The target is a type III secretion protein of the YscG family, from Vibrionaceae.

Target sequence: MNKEMHLLLAEVGLMATGIHRHQEAETIAEYLDSQGVEESVVAMIRALNLMNRGLYQEAHAFLEPLCASLPNLVSLAALAAGKAGLKSKAEYWLDIALKGSGEDQAFSMSFSQDLRSL

Starting minibinder: LFVLSKEEYEDALKNFEKVNFEYGAPIFKRIMEQRGKRKGAFDELAKHPKLGKLAEKLLDDFAEAVKKYEQ

The two are predicted to dock like this:
Amino acid sequence: MNKEMHLLLAEVGLMATGIHRHQEAETIAEYLDSQGVEESVVAMIRALNLMNRGLYQEAHAFLEPLCASLPNLVSLAALAAGKAGLKSKAEYWLDIALKGSGEDQAFSMSFSQDLRSL
Amino acid sequence: LFVLSKEEYEDALKNFEKVNFEYGAPIFKRIMEQRGKRKGAFDELAKHPKLGKLAEKLLDDFAEAVKKYEQ
């Protein structure tokens, strides 16, 4: 029952990052974390919050240690590294994502094409 | 959730703020379309002493942002 509310709240938190409501998004992330919501969901809100503030290197540093245990964060880490100008790190994450699911593979292929055109 | 179309991803690399808004709009649309199915979750969130008003305001703010984007 509370899990359905937590999912709705996570969706609201993700939306909040996109309209630059960073304090509100972090408040939501803190609550969800305290409730034991899936770690990757909380991490996505926090990383997107940093990225929407232009703090791309900080977002990548936050995501990097989590990717080993939370592979659904790898695509976001690649984007953060690419936005931060960390080309070698972005390519490293893309190589990992290409070995993953079809969804991750499609994202990684598109990102690799963008890096080449930069 | 995070999986974007090829076009959306390419836009995120060039213009993160715009593409992140466009990434959020389908989430908002889904939330609003599913409001009846998820009434229990909405009611519980609305009752939350800290987060109820915060979530309501964020949904209102995003609705306004969608209107501006569609102009």

All structures and effects on binding described here come from computational prediction rather than laboratory measurement.

## Trial 1: Positions 9, 13 and 61

The binder swaps tyrosine 9 to phenylalanine, leucine 13 to isoleucine and aspartate 61 to glutamate. The first two rest on target Leu79, and the third pairs with target Arg21. For this binder, the set is predicted to be neutral, so the starting design remains the parent. Binder Phe9 also reaches target Ala78, Ala90 and Leu94, Ile13 moves to target Gly82, and the salt bridge survives, as such conservative chemistry would suggest.

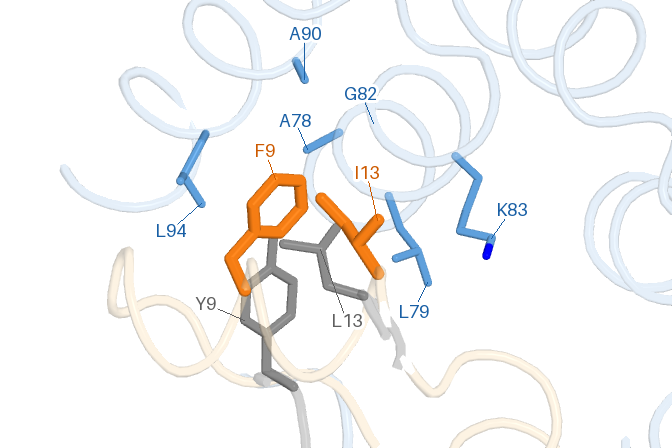
Tyrosine 9 to phenylalanine and leucine 13 to isoleucine, with old side chains in gray, new ones in orange, and target residues including Leu79 and Gly82 in blue. Dashes in these pictures mark polar contacts in a single prediction; only those that persist from model to model count as bonds in the text.

## Trial 2: Positions 21, 44 and 48

The swaps are phenylalanine 21 to valine, glutamate 44 to leucine and histidine 48 to valine, at sites touching target Ile19, Met5 and Tyr31 respectively. The variant roughly keeps its predicted affinity and is not adopted. Binder Val21 only grazes the surface, while Leu44 and Val48 both meet target Met5, perhaps offsetting that loss.

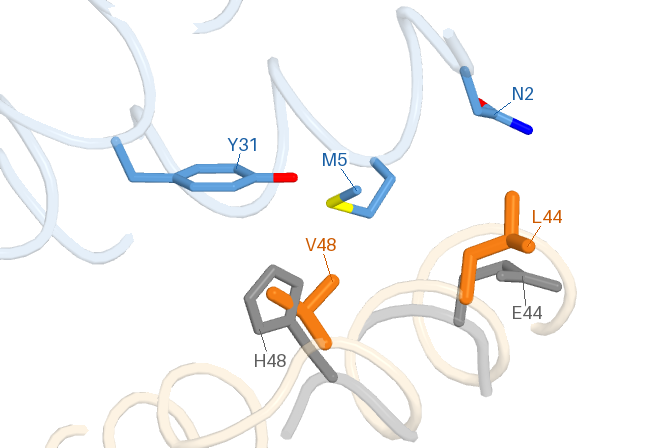
Glutamate 44 to leucine and histidine 48 to valine, beside target Met5 and Tyr31.

## Trial 3: Positions 2 and 17

Phenylalanine 2 to histidine alters a binder loop residue lying on target Leu76, and glutamate 17 to threonine alters one with no stable partner. The variant is modelled to bind about as strongly as the parent, which stays. The binder shifts and its His2 makes no lasting contact, but a hydrogen bond from Thr17 to target Lys83 may compensate.

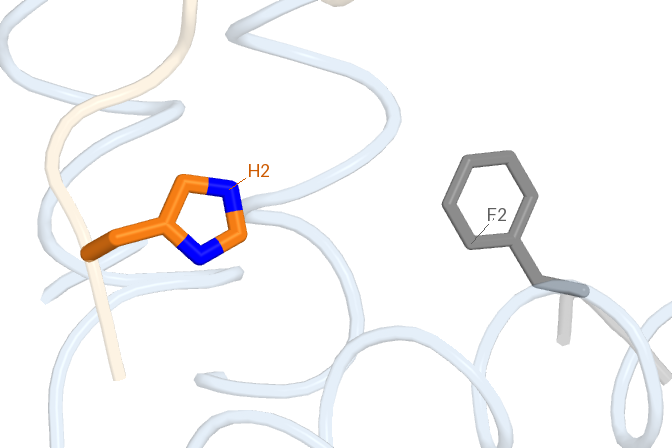
Phenylalanine 2 to histidine, with no target residue near enough to draw.

## Trial 4: Positions 9, 51 and 58

The binder takes tyrosine 9 to arginine, leucine 51 to alanine and leucine 58 to phenylalanine. Its Tyr9 touches target Leu79, Leu51 covers target Leu9 and Tyr31, and Leu58 sits among target Val12, Ala16, Arg21 and Glu24. Binding is expected to fall sharply relative to the parent. No reliable bound arrangement emerges, so a misplaced charge, a cavity and crowding are only possible causes.

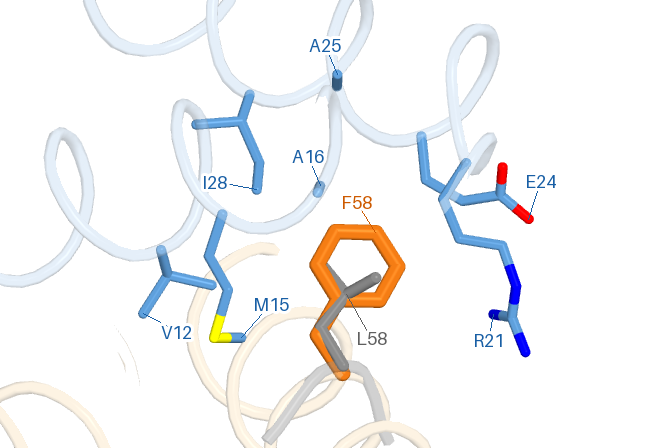
Leucine 58 to phenylalanine, among target Val12, Ala16, Arg21 and Glu24.

## Trial 5: Positions 10 and 45

Glutamate 10 to aspartate, which has no regular contact, accompanies leucine 45 to phenylalanine, where the binder's second helix meets target Met5, Leu8 and Leu9. The predicted call is weaker binding. The new ring loses target Met5 while binder Asp10 stays unengaged, suggesting that an aromatic fits this patch less well than leucine.

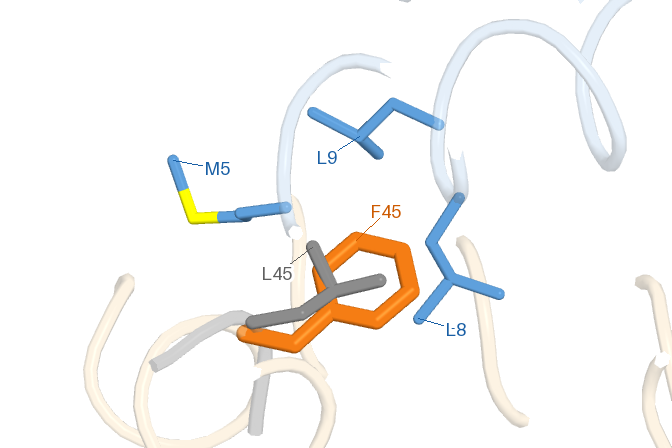
Leucine 45 to phenylalanine, with target Met5, Leu8 and Leu9.

## Trial 6: Positions 54 and 61

Leucine 54 to isoleucine changes a binder residue against target Glu24, Thr27 and Ile28, and aspartate 61 to glutamate returns opposite target Arg21. Predicted binding is essentially preserved, and the parent stays. Binder Ile54 gives up target Ile28, apparently at little cost, while Glu61 holds the salt bridge.

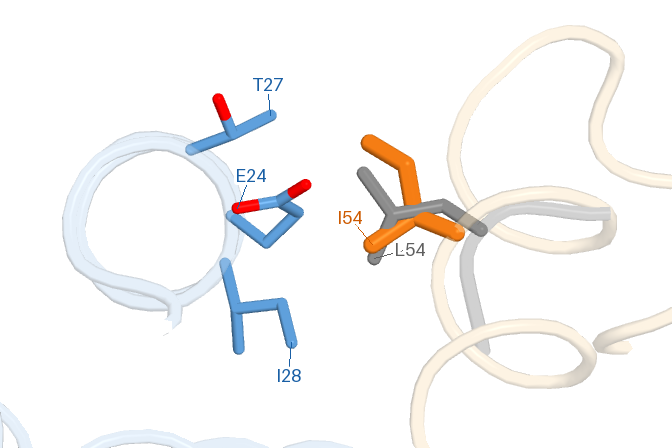
Leucine 54 to isoleucine, with target Glu24, Thr27 and Ile28.

## Trial 7: Positions 45 and 58

Leucine 45 to tyrosine and leucine 58 to methionine revisit the patches around target Leu8 and Val12 respectively. For this binder, the pair is predicted to hinder binding severely. Binder Tyr45 loses target Leu9, whereas Met58 keeps leucine's neighbors. A ring at 45 again looks awkward, though methionine's flexibility may also cost something.

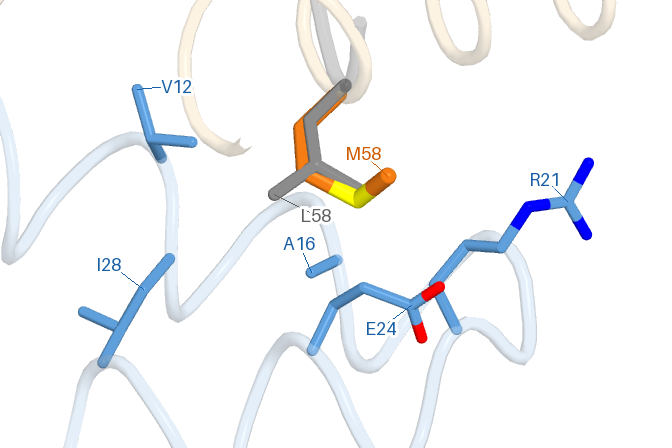
Leucine 58 to methionine, among target Val12, Ala16, Arg21 and Glu24.

## Trial 8: Positions 51 and 62

The binder's third helix takes leucine 51 to tryptophan, against target Leu9 and Tyr31, and phenylalanine 62 to tryptophan, against target Met15 and Ile19. The variant loses predicted affinity. Both tryptophans touch more of the target, but binder Leu45, His48 and Leu54 all shed contacts, so the added bulk probably displaces its neighbors.

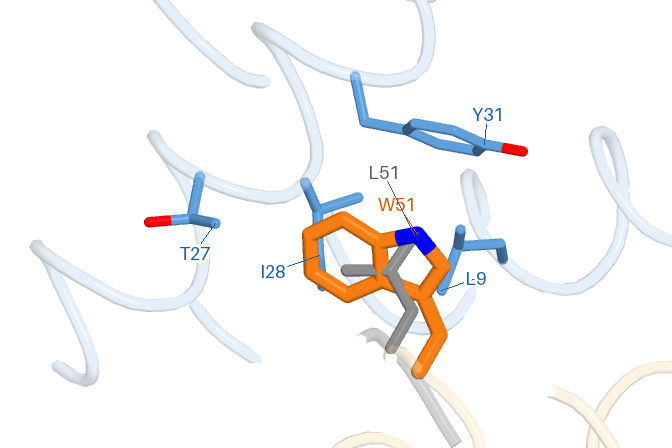
Leucine 51 to tryptophan, with target Leu9, Thr27, Ile28 and Tyr31.

## Trial 9: Positions 2, 14 and 41

The swaps are phenylalanine 2 to leucine, lysine 14 to glutamine and alanine 41 to lysine. Binder Phe2 touches target Leu76, Lys14 has no steady partner, and Ala41 meets target Glu4. The variant is modelled to bind far less strongly than the parent. Binder Leu2 only brushes target Leu94, and although Lys41 pairs with target Glu4, nearby binder Arg38 slips off target Leu8. These changes do not clearly explain so large a loss.

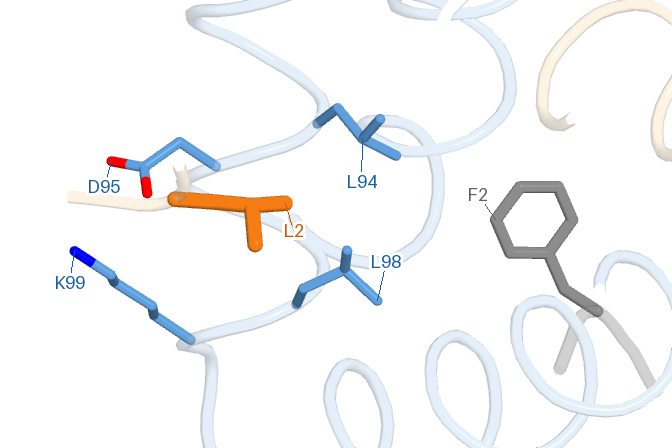
Phenylalanine 2 to leucine, near target Leu94 and Leu98.

## Trial 10: Positions 28 and 38

Phenylalanine 28 to glutamate replaces a ring on target Met15, and arginine 38 to valine replaces a side chain that lies along target Leu8 and pairs with target Glu11. Binding is expected to drop steeply against the parent. The binder cannot be placed with confidence, but putting charge on a greasy surface and deleting a salt bridge are both plausible causes.

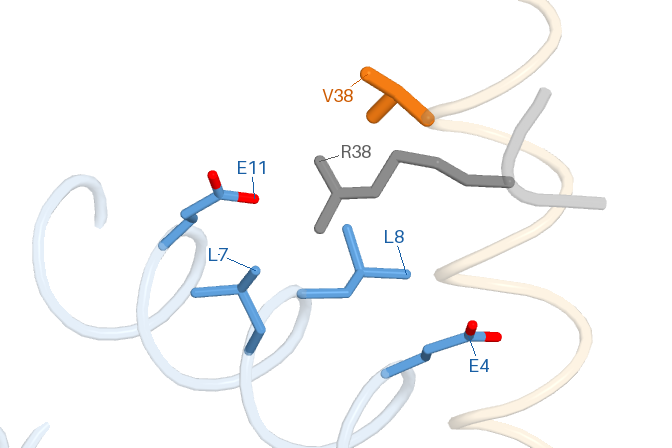
Arginine 38 to valine, overlaid on the parent's pose near target Leu8 and Glu11.

## Trial 11: Positions 13 and 24

The binder swaps leucine 13 to methionine and glycine 24 to leucine. Its Leu13 touches target Leu79 and has a backbone hydrogen bond with target Lys83, while its Gly24 scarcely reaches target Met15. The predicted call is stronger binding, and this becomes the parent. Binder Met13 keeps that bond and stretches across target Leu79, Gly82 and Lys83, and Leu24 finds target Leu14. Both probably bury more surface, and replacing glycine may steady the helix, but their contributions cannot be separated.

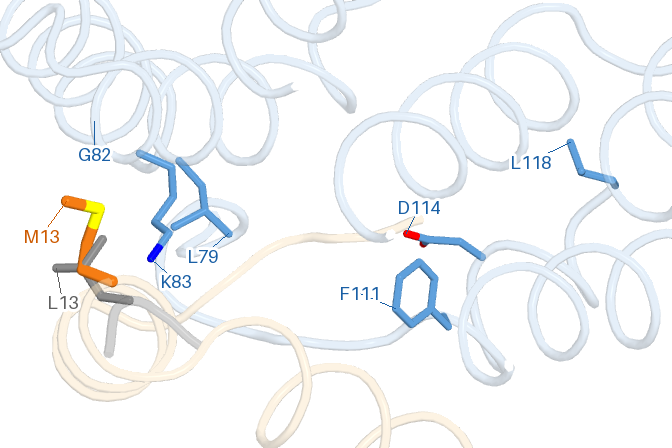
Leucine 13 to methionine, with target Leu79, Gly82 and Lys83.

## Trial 12: Positions 6, 17 and 61

Next come lysine 6 to arginine, glutamate 17 to tyrosine and aspartate 61 to glutamate, at sites now touching target Phe107, His20 and Arg21 respectively. Predicted binding is improved, and all three swaps carry forward. Binder Arg6 forms a salt bridge with target Glu91, Tyr17 spans target His20 and Asn52, and Glu61 still pairs with target Arg21. Since that last swap appeared in two neutral variants, the first two seem likelier contributors.

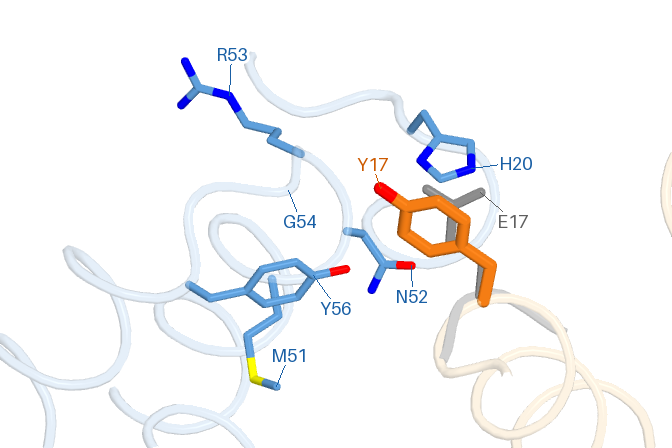
Glutamate 17 to tyrosine, near target His20 and Asn52.

## Trial 13: Positions 12 and 16

Alanine 12 to leucine enlarges a binder residue on target Leu79, and phenylalanine 16 to tyrosine adds a hydroxyl among target Leu48, Met51, Asn52 and Leu79. For this binder, the pair is predicted to hinder binding greatly. The pose moves, and binder Tyr16 touches only target Met51 and Lys83, while Leu12 stays on target Leu79. There may be too little room for either addition.

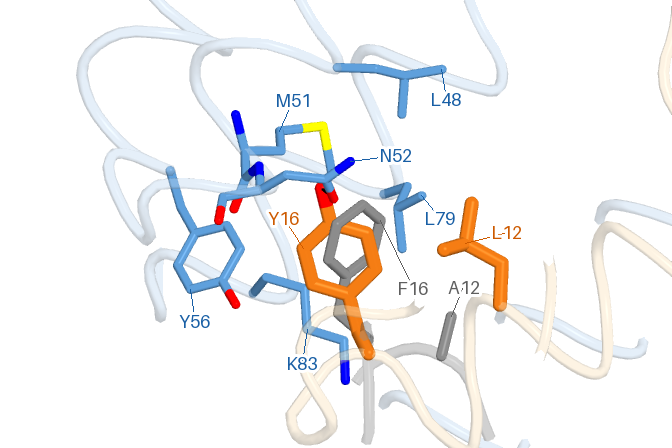
Alanine 12 to leucine and phenylalanine 16 to tyrosine, near target Met51, Leu79 and Lys83.

## Trial 14: Positions 3 and 61

Valine 3 to isoleucine sits on target Ser75, and glutamate 61 to lysine reverses the charge facing target Arg21. The variant keeps about the same predicted affinity and is not adopted. Binder Ile3 retains its contact, while Lys61 leaves two positive charges close together. The salt bridge therefore seems dispensable, perhaps because water screens it.

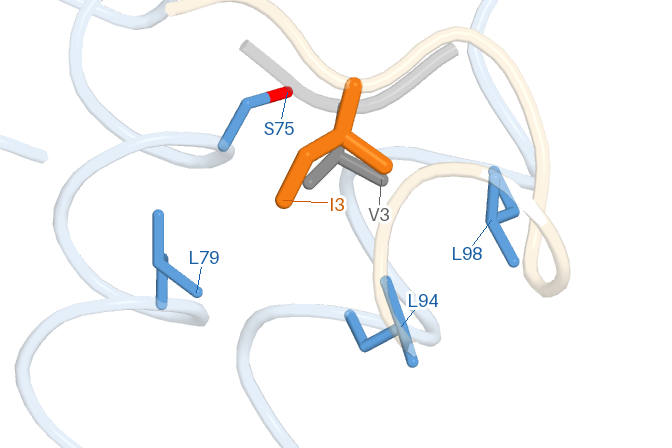
Valine 3 to isoleucine, near target Ser75 and Leu79.

## Trial 15: Positions 5, 12 and 61

The swaps are serine 5 to proline, alanine 12 to glycine and glutamate 61 to arginine. The old residues respectively skim target Leu98, rest on target Leu79 and pair with target Arg21. The variant is computed to bind much less strongly than the parent. The binder repositions: its Pro5 meets target Tyr56, its Gly12 disengages, its Arg61 lies against target Ile19 and Arg21, and its Arg6 loses target Glu91. With positive charge already tolerated at 61, the backbone effects of proline and glycine are the stronger suspects.

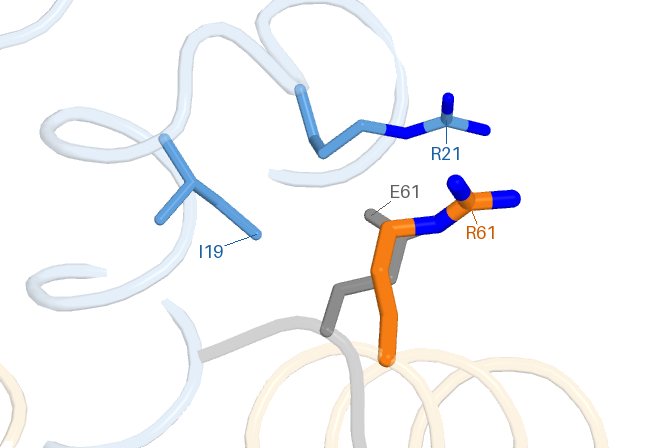
Glutamate 61 to arginine, beside target Ile19 and Arg21.

## Trial 16: Positions 16 and 51

Phenylalanine 16 to leucine changes the binder residue amid target Leu48, Met51, Asn52 and Leu79, and leucine 51 to tyrosine changes one on target Tyr31. Binding is expected to fall well below the parent's. In a shifted pose, binder Leu16 hardly reaches target Leu79, although Tyr51 keeps its partner. Leucine may be too short to fill the ring's place, and bulk at 51 may add to the loss.

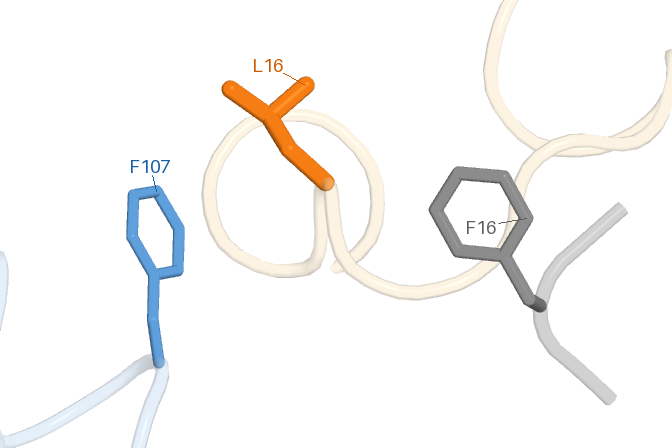
Phenylalanine 16 to leucine, with the parent overlaid on the new pose near target Phe107.

## Trial 17: Positions 17, 54 and 62

The binder takes tyrosine 17 to histidine at target His20 and Asn52, leucine 54 to valine at target Glu24 and Thr27, and phenylalanine 62 to leucine at target Met15 and Ile19. The predicted call is much weaker binding. Binder His17 disengages and Val54 loses target Thr27, while Leu62 keeps its neighbors. Shrinking all three probably thins the packing.

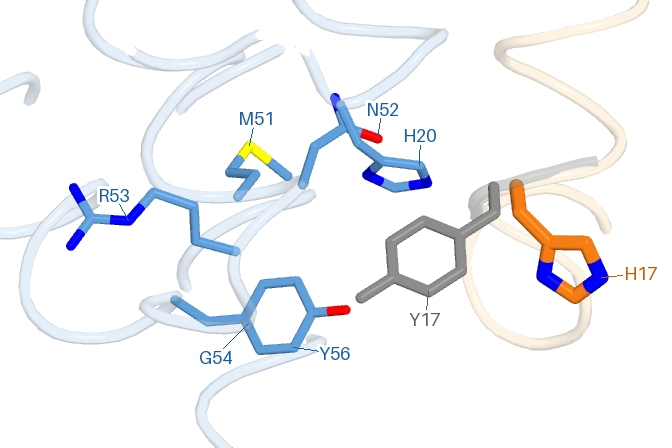
Tyrosine 17 to histidine, near target His20 and Asn52.

## Trial 18: Positions 28, 38 and 42

Phenylalanine 28 to leucine, arginine 38 to asparagine and phenylalanine 42 to isoleucine alter the binder face running along target Met15, Glu11 and Leu8. Predicted binding is badly impaired. Binder Leu28 still meets target Met15, but Asn38 loses the salt bridge to target Glu11 and Ile42 only grazes target Leu8. The shorter side chains apparently cannot span the gap.

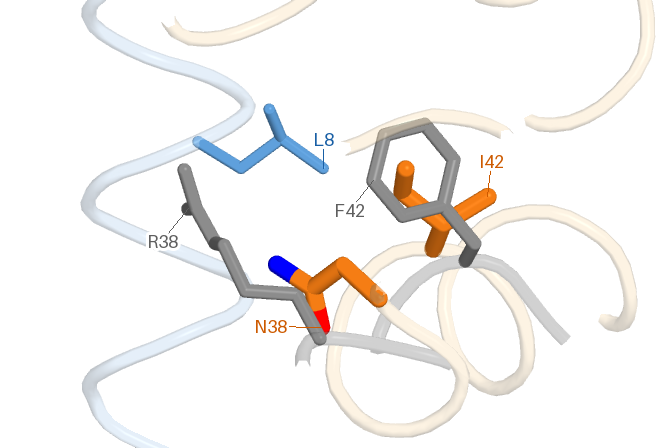
Arginine 38 to asparagine and phenylalanine 42 to isoleucine, beside target Leu8.

## Trial 19: Positions 17 and 45

Tyrosine 17 to histidine, at target His20 and Asn52, now accompanies leucine 45 to isoleucine, at target Met5, Leu8 and Leu9. For this binder, the pair is predicted to hinder binding. Binder His17 hydrogen-bonds to target Asn52 but loses target His20, and Ile45 keeps leucine's partners. The smaller ring may be responsible, or isoleucine's poorer fit in a helix.

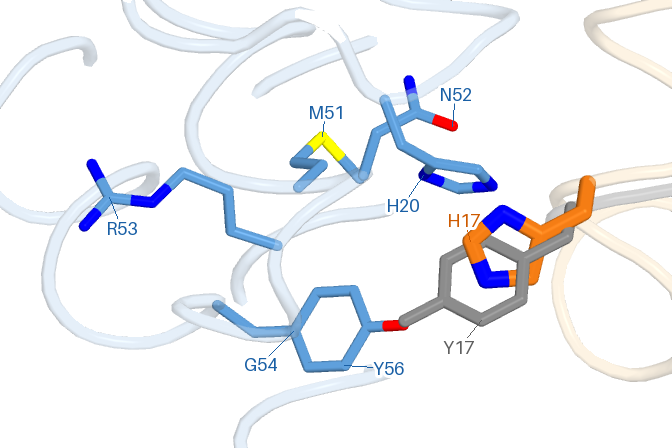
Tyrosine 17 to histidine, with target His20, Met51 and Asn52.

## The final design and what the target wants

The best design comes from trial 12 and is predicted to bind far better than the start, with a confidently modelled interface. It carries lysine 6 to arginine, leucine 13 to methionine, glutamate 17 to tyrosine, glycine 24 to leucine and aspartate 61 to glutamate.

Final sequence: LFVLSREEYEDAMKNFYKVNFEYLAPIFKRIMEQRGKRKGAFDELAKHPKLGKLAEKLLDEFAEAVKKYEQ

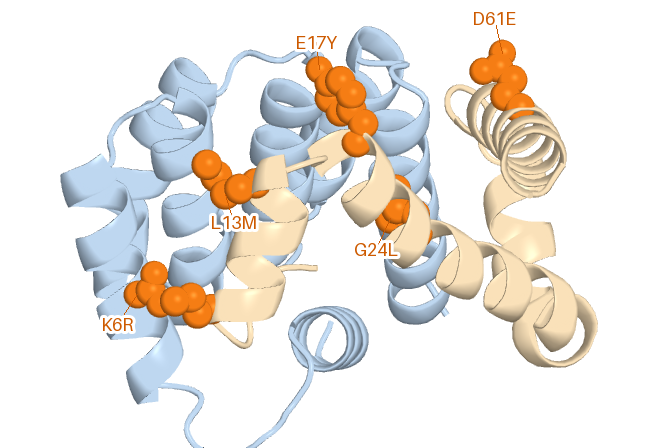
The final complex, with the target in pale blue, the binder in pale orange and the changed side chains as orange spheres.

Because every trial combines swaps, preferences at single positions remain inferences. The predictions favor a broad, closely fitted hydrophobic face. Around target Leu79, that means a small alanine at binder position 12, methionine at 13 and phenylalanine at 16, with tyrosine at 17 covering target His20 and Asn52. Along the target stretch from Met5 to Tyr31, they favor binder leucines at 24, 45, 51 and 58, leucine or isoleucine at 54, and phenylalanines at 28, 42 and 62.

Among charges, they favor binder Arg38 opposite target Glu11 and possibly binder Arg6 opposite target Glu91, while position 61 tolerates either sign. They disfavor aromatic rings at binder positions 45, 51 and 58, shorter side chains at 16, 17, 38 and 42, and extra bulk that gains contacts at its neighbors' expense.